Editing a minibinder against eukaryotic translation initiation factor 5A

The starting design is a helical minibinder of 63 residues. It rests its second, third and fourth helices on a patch of strands and loops in its target, eukaryotic translation initiation factor 5A.

Target: MAANSFDDETEFDDETDFDLTSGAGASSTYPVQCSALRKNGYVVIKGRPCKIVAISTSKTGEVHLVGVDIFTSKKLEDLSPSTYNMDVPNVTYTEYSLISIDDGFLSLLTDSGSTKDDVKLPEGELGQKIQADFEDGKELLITIAASMGEEGATSYK

Starting design: QSGEEIFEEILERMESGENGKEAFELFFELVANNPEMQEVFDRLKNEERYDKFLALWRAIMAQ

A model of the two together, with the target as the first chain:
């Protein structure tokens, strides 16, 4: 009795995970030796995508990193041996024209002519300046950062 | 002696200030060369006490 002949139905679980999505740059991060990190580059600290603003190496080979969370602007620090593998996030920046601000969300014009409206107006000073300048009738280009499954307005001009 | 017990002893020496720099250097030598210590350090980086560890390191380096 081969009732388990179809028990290898698990063949569908491996292939779905490792097909084109796993090999197509779907990774949100990639590994880099700590010694290869540079100021103005990026690194993940405590699960957050950070821009490196300071880096130093001790006499014994430990690398001290100071990074700024690209979404919250919170300062984070890390300390690792120079040979340690660190995660570097993929970060993309896209500029959009601001069309309106509706219920605390930005309505943005994409290059295709469609509207992107799933990004919140940032809290704090950035969001206040965006709203004030927009209400003054200024034409604004909003920079949206995307990294590690998160999007947010990070600057404007 | 487990990697976590070694870490706790090293942390205590860093807190006391007695031979703290040497304890810190030993810890990172172990992290560089010992997979069990690497796993301990990776877990530490995801814990709230990691900020305490960094503060202790900064205090030691300022001496």
């Amino acid at each position: 009795m081969a009732a388990n002949s179809f028990d290898d139905e698990t063949e569908f679980d491996d292939e779905t995970d490792f097909d084109l999505t796993s090999g197509a740059g779907a990774s949100s991060t990639y590994p880099v030796q700590c010694s290869a990190l540079r100021k103005n580059g990026y690194v993940v600290i405590k699960g957050r995508p950070c821009k490196i603003v300071a880096i130093s190496t001790s006499k014994t080979g430990e690398v001290h990193l100071v990074g700024v969370d690209i979404f919250t602007s919170k300062k984070l620090e890390d300390l690792s041996p120079s040979t340690y593998n660190m995660d570097v996030p993929n970060v993309t920046y896209t500029e959009y024209s601001l069309i309106s601000i509706d219920d605390g969300f930005l309505s943005l014009l994409t290059d295709s002519g469609s509207t992107k409206d799933d990004v919140k107006l940032p809290e704090g000073e950035l969001g206040q300046k965006i709203q004030a300048d927009f209400e003054d009738g200024k034409e604004l280009l909003i920079t949206i950062a995307a990294s590690m499954g998160e999007e947010g307005a990070t600057s404007y001009k | 002696q487990s990697g976590e017990e070694i870490f706790e002893e090293i942390l205590e020496r860093m807190e006391s200030g007695e031979n703290g720099k040497e304890a810190f250097e030993l810890f990172f030598e172990l992290v560089a060369n010992n997979p069990e210590m690497q796993e301990v350090f990776d877990r530490l980086k995801n814990e709230e006490r990691y900020d305490k560890f960094l503060a202790l390191w900064r205090a030691i380096m300022a001496q």

On helix 2, the binder's F24, F28 and V31 cover a surface formed by the target's E62, L79, P81 and Y84. Helix 3 gathers around target Y84 and reaches target D78 through K45. Helix 4 lays Y50, L54, W57 and R58 across the target's H64 and the strand from E77 to L79.

All structures and binding outcomes here are predictions, with no measurements behind them. Each mutant is made from, and compared with, the best design so far, called the working design.

Q: What does F28L do on helix 2?

A: It is predicted to bind much more weakly. The binder's F28 lies against target E62, L79 and P81, and with leucine there the complex has no reliable pose. Leucine is still hydrophobic, but probably too small to span the surface the ring covers.

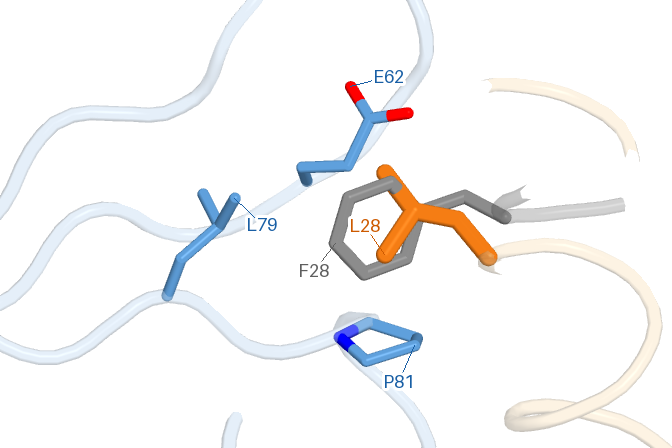
F28L beside target E62, L79 and P81, with the old side chain gray, the new one orange and target residues blue. Here and below, any dashes link polar atoms that lie close in one sampled model; the discussion ignores those that don't recur across predictions.

Q: How does F53W fare on helix 4?

A: The modelled interaction gets weaker. The binder's F53 only grazes target L79, and the larger tryptophan finds no lasting contact. Elsewhere, binder F41 picks up target S80 while binder E25 leaves target T60, so the extra bulk may be nudging the helices.

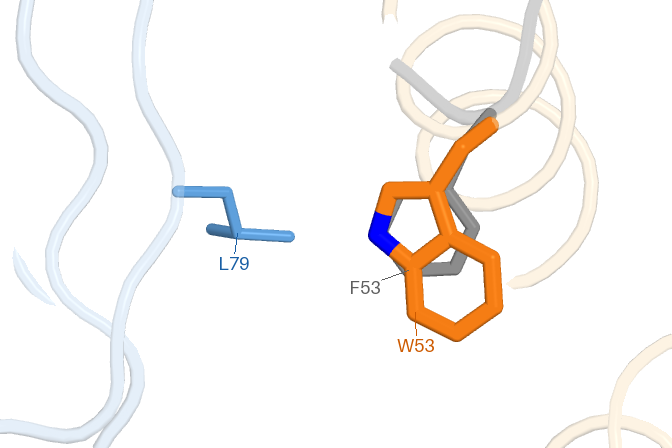
F53W next to target L79.

Q: What happens with F28K?

A: This mutant is predicted to bind far worse. Lysine could in principle pair with target E62, but no dependable pose emerges. A thin, charged chain is presumably a poor cover for target L79 and P81. Like the leucine result, this suggests that the site needs a broad nonpolar face.

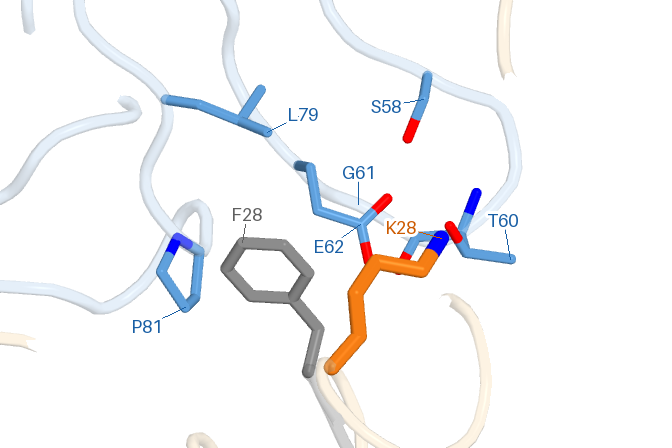
F28K laid onto the earlier design's pose, with target residues including E62, L79 and P81.

Q: What is the effect of L54T on helix 4?

A: It is predicted to diminish binding sharply. The binder's L54 nestles against target E77 and L79, whereas the threonine mutant has no clear placement. Threonine is shorter, more polar and less suited to a helix, and any of these could matter.

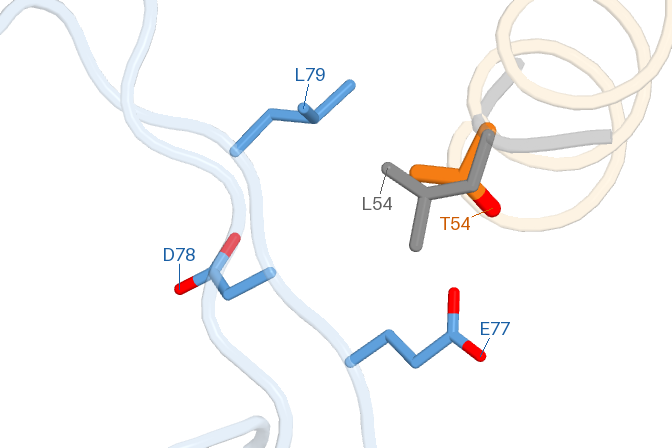
L54T alongside target E77, D78 and L79.

Q: What about Y50G, near the start of helix 4?

A: The mutant is predicted to bind worse. The binder's Y50 leans on target D78 and hydrogen bonds to both that residue and the backbone of target L79. Glycine removes the whole side chain and may loosen the helix, and the pose becomes uncertain.

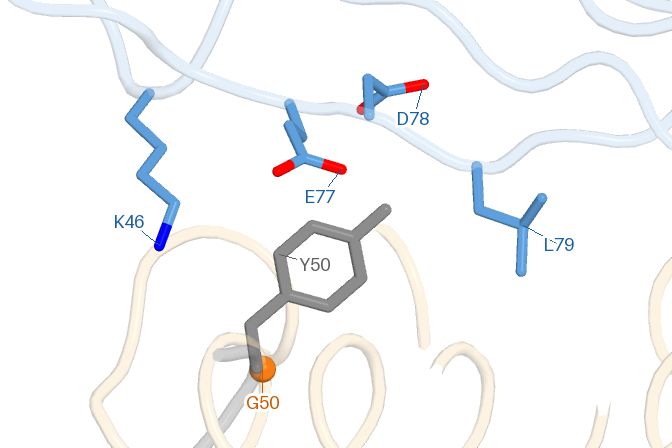
Y50G with target K46, E77, D78 and L79.

Q: And Y50F at the same position?

A: It is predicted to bind better, and Y50F joins the working design. The hydrogen bonds go with the hydroxyl, leaving a ring that just brushes target E77, D78 and L79. Binder F41 now meets target S80 and binder K45 settles against target D78, though binder E25 loses target T60. Perhaps the hydroxyl's bonds do not repay the cost of taking it out of water.

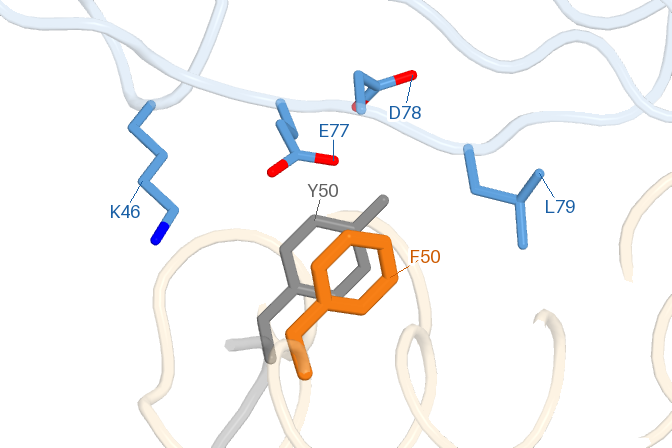
Y50F with target K46, E77, D78 and L79.

Q: What does K45E do on helix 3?

A: The modelled interaction gets much weaker. The binder's K45 lies along target D78, forms a salt bridge with it and hydrogen bonds to target S80. With glutamate, no convincing pose is found, plausibly because one negative charge now faces another.

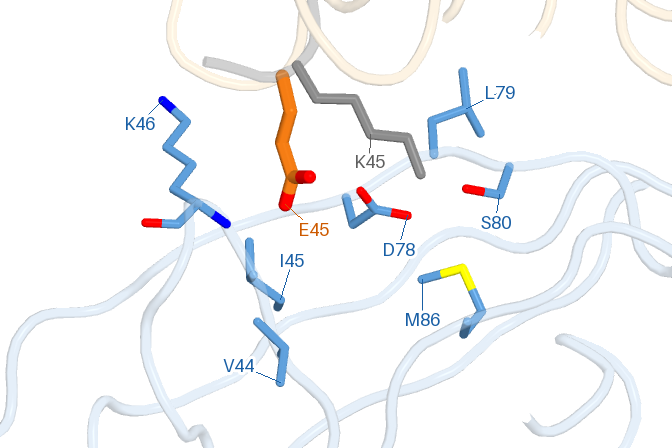
K45E laid onto the earlier design's pose, with target residues including K46, D78 and S80.

Q: How does F50T compare?

A: It is predicted to bind far more weakly, and the binder has no settled position. Its F50 touches target E77, D78 and L79 only lightly, so those contacts hardly explain the drop. The ring may fill space or brace the binder in a way that a small, polar threonine cannot.

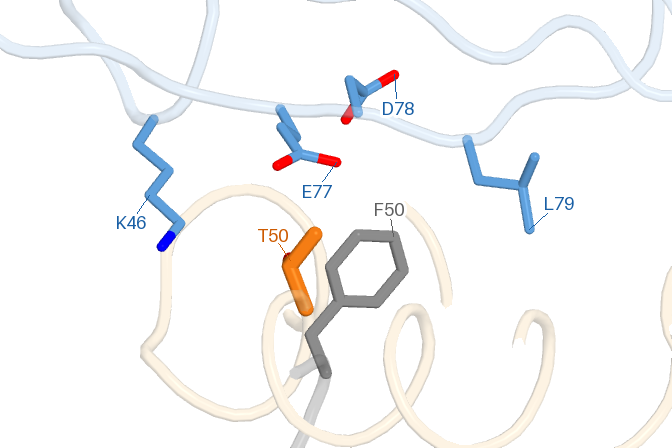
F50T near target K46, E77, D78 and L79.

Q: What comes of D42E together with F50Y?

A: The pair is predicted to diminish binding greatly, and leaves no trustworthy pose. The binder's D42, on helix 3, hydrogen bonds to target Y84, and glutamate holds the same acidic group farther out. Since F50Y simply restores the starting tyrosine, this mutant is the starting design plus D42E. That points to the longer acid as the reason the pose is lost.

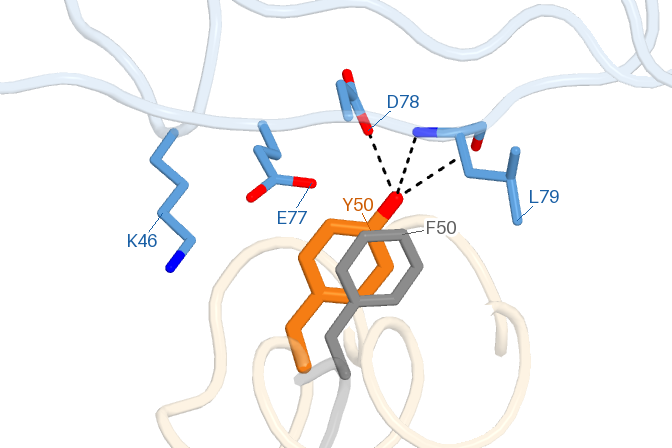
The F50Y edit with target K46, E77, D78 and L79.

Q: What does R58L do farther along helix 4?

A: It is predicted to boost binding, so R58L is carried forward. The binder gives up a salt bridge to target E77, and the leucine rests on target H64 instead. Binder W57 gains target S58 and E62, and binder D42 closes in on target Y84, while binder F28 leaves target S80. A salt bridge that competes with water may be worth less here than snug nonpolar packing.

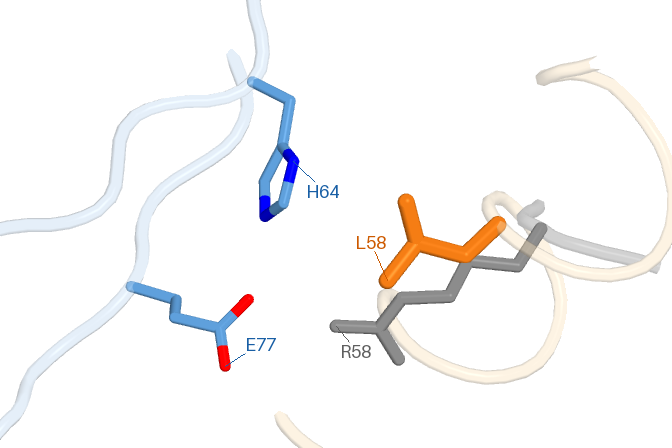
R58L beside target H64 and E77.

Q: How do D42K and L54Y fare together?

A: They are predicted to bind much worse. Binder K42 forms a backbone hydrogen bond with target Y84 and a salt bridge with target D87. Binder Y54 keeps the leucine's partners, adds target H64, and hydrogen bonds to H64 and E77. However, binder Q38 loses its hydrogen bond to target Y84, W57 loses target E62, and L58 loses target H64. The new contacts may come at the expense of the existing fit, though neither edit can be singled out.

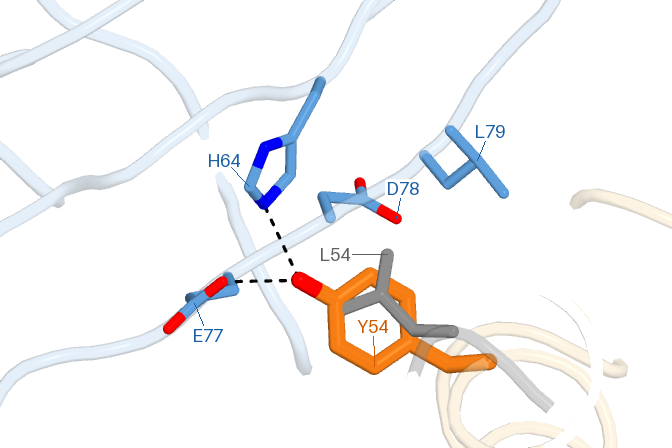
The L54Y edit with target H64, E77, D78 and L79.

Q: What is the effect of A55E on helix 4?

A: Predicted binding is about the same, and the working design keeps its alanine. Neither side chain makes lasting contact with the target, so the added charge probably just sits in water.

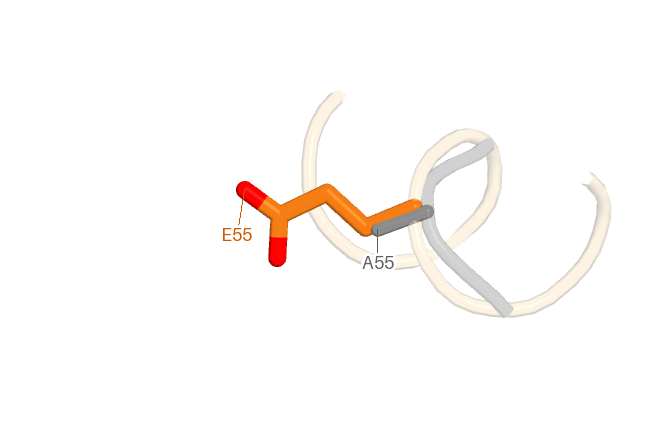
A55E, with no target residue close enough to be drawn.

Q: What happens with Q38R on helix 3?

A: The modelled interaction gets weaker. Arginine still lies against target Y84, but the backbone hydrogen bond between binder Q38 and that residue is gone. Binder V31 also lets go of target P81 and Y84, and binder D42 stops packing against Y84. The longer side chain seems to disturb the cluster around this tyrosine.

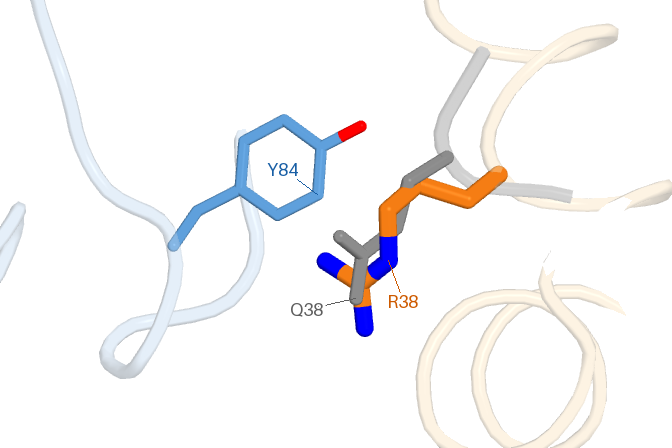
Q38R next to target Y84.

Q: What about D42E combined with L54Y?

A: This mutant is predicted to bind far more weakly, with no well-defined pose. The edits alter both the binder's hydrogen bond to target Y84 and its packing on target E77 and L79. Each has appeared in another poorly scoring pair, but their shares of this loss cannot be separated.

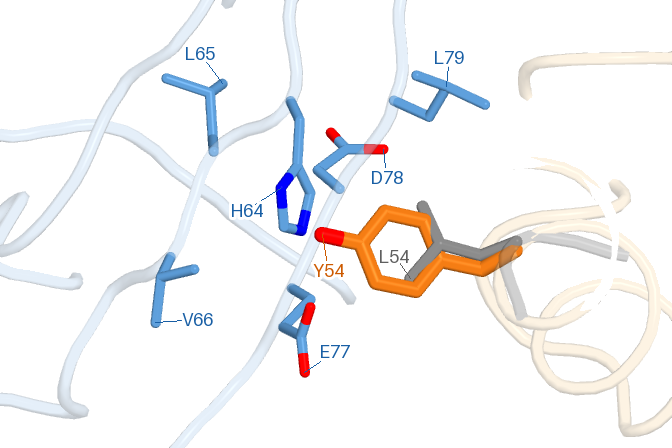
The L54Y edit laid onto the earlier design's pose, with target residues including H64, E77 and L79.

Q: How do F41M on helix 3 and F53W do as a pair?

A: They are predicted to bind far worse. Binder M41 touches target Y84 as the phenylalanine does, and W53 again has no lasting partner. Binder F24, F28 and D42 even gain contacts, so the interface offers little explanation. F53W is unfavorable alone in an earlier design, and losing the rigid ring at 41 may add to that.

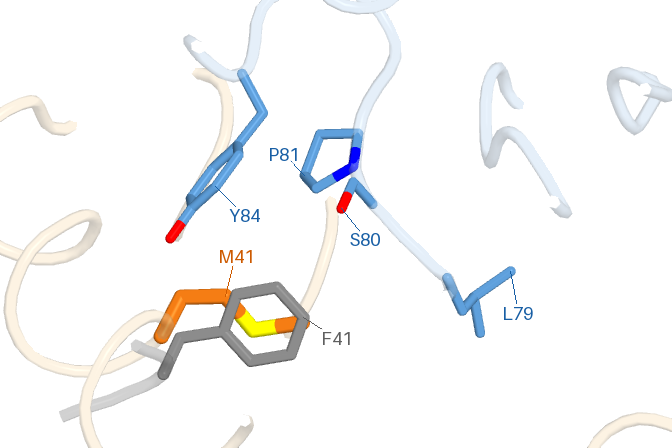
The F41M edit with target L79, S80, P81 and Y84.

Q: What does F50V do?

A: It is predicted to diminish binding severely. The binder's F50 now skims target K46, D78 and L79, and with valine the pose is unresolved. Taken with glycine and threonine, this suggests that the position needs the size or shape of a ring as well as nonpolar character.

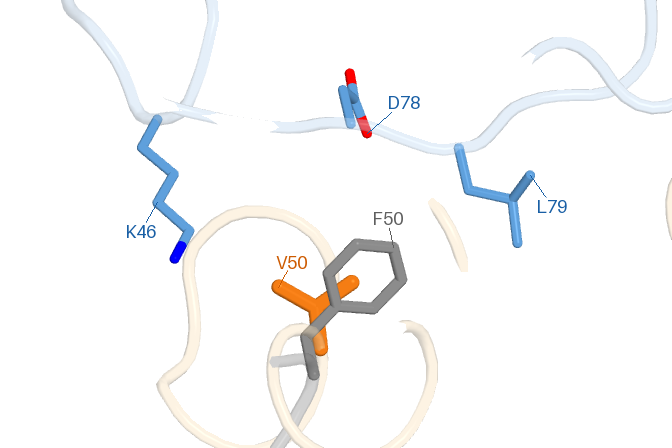
F50V near target K46, D78 and L79.

Q: What comes of F41Y with N46M, both on helix 3?

A: The mutant is predicted to bind more tightly, and both edits enter the working design. Binder Y41 stays against target Y84 and adds a hydrogen bond to the backbone of target L79. Where binder N46 only grazes target K46 and G47, methionine packs against that lysine, probably along its nonpolar stem. Binder A32 also reaches target P81. Either edit, or both, could account for the gain.

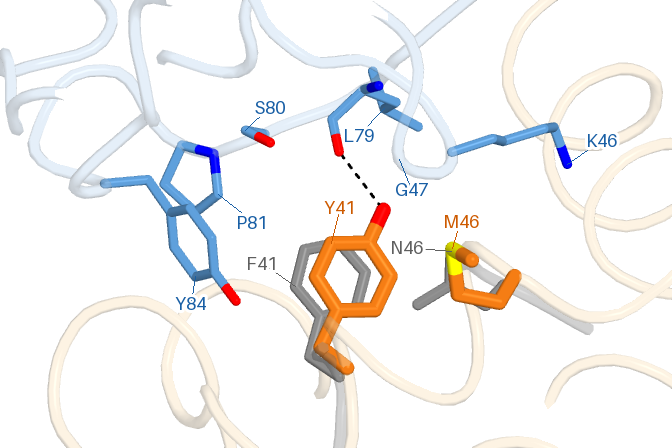
F41Y and N46M with target K46, G47, L79, S80, P81 and Y84.

Q: How does W57E fare on helix 4?

A: The modelled interaction is essentially unchanged, so tryptophan stays. Glutamate gives up target S58 and E62, but keeps target L79 and hydrogen bonds to target H64. Binder F24 gains target E62 and L79, which may make up for the missing ring.

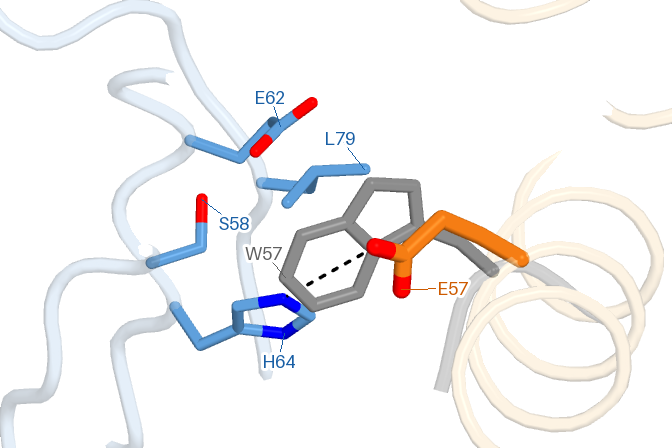
W57E with target S58, E62, H64 and L79.

The best design overall carries F41Y, N46M, Y50F and R58L. It is predicted to bind far better than the starting design, with a confidently modelled interface.

Final design: QSGEEIFEEILERMESGENGKEAFELFFELVANNPEMQEVYDRLKMEERFDKFLALWLAIMAQ

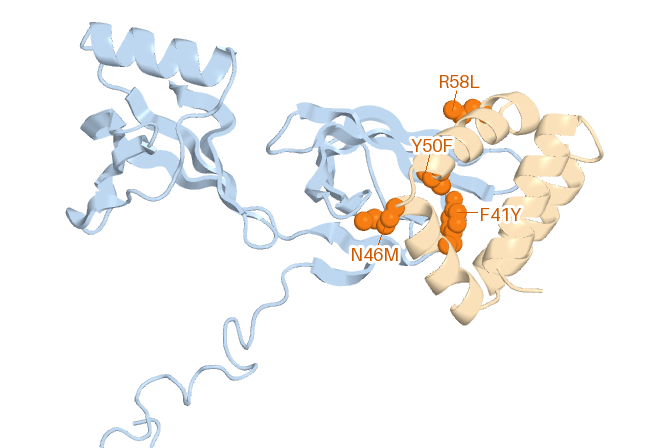
The whole final complex, with the target pale blue, the binder pale orange and the side chains that differ from the start as orange spheres.

For this target, the predictions favor nonpolar cover over L79 and P81, supplied by the binder's F28 ring and L54 with help from V31 and A32. Around target Y84 they favor glutamine at binder position 38, aspartate at 42 and a ring at 41. The best design pairs a tyrosine at 41, reaching the target backbone, with a methionine at 46 against target K46.

Facing target D78 and S80, the predictions favor lysine at binder position 45. They prefer phenylalanine at 50, despite its light contacts, and leucine over arginine at 58, next to target H64. Binder positions 55 and 57 each accept glutamate with little predicted change.

The choices to avoid in the binder, on these predictions, are leucine or lysine at 28, arginine at 38, glutamate at 42 or 45, small residues at 50, tryptophan at 53 and threonine at 54. Tyrosine at 54 is suspect too, though it is only tried in pairs. Extra hydrogen bonds and salt bridges do not reliably improve predicted binding here, and seem most useful when the surrounding packing stays intact.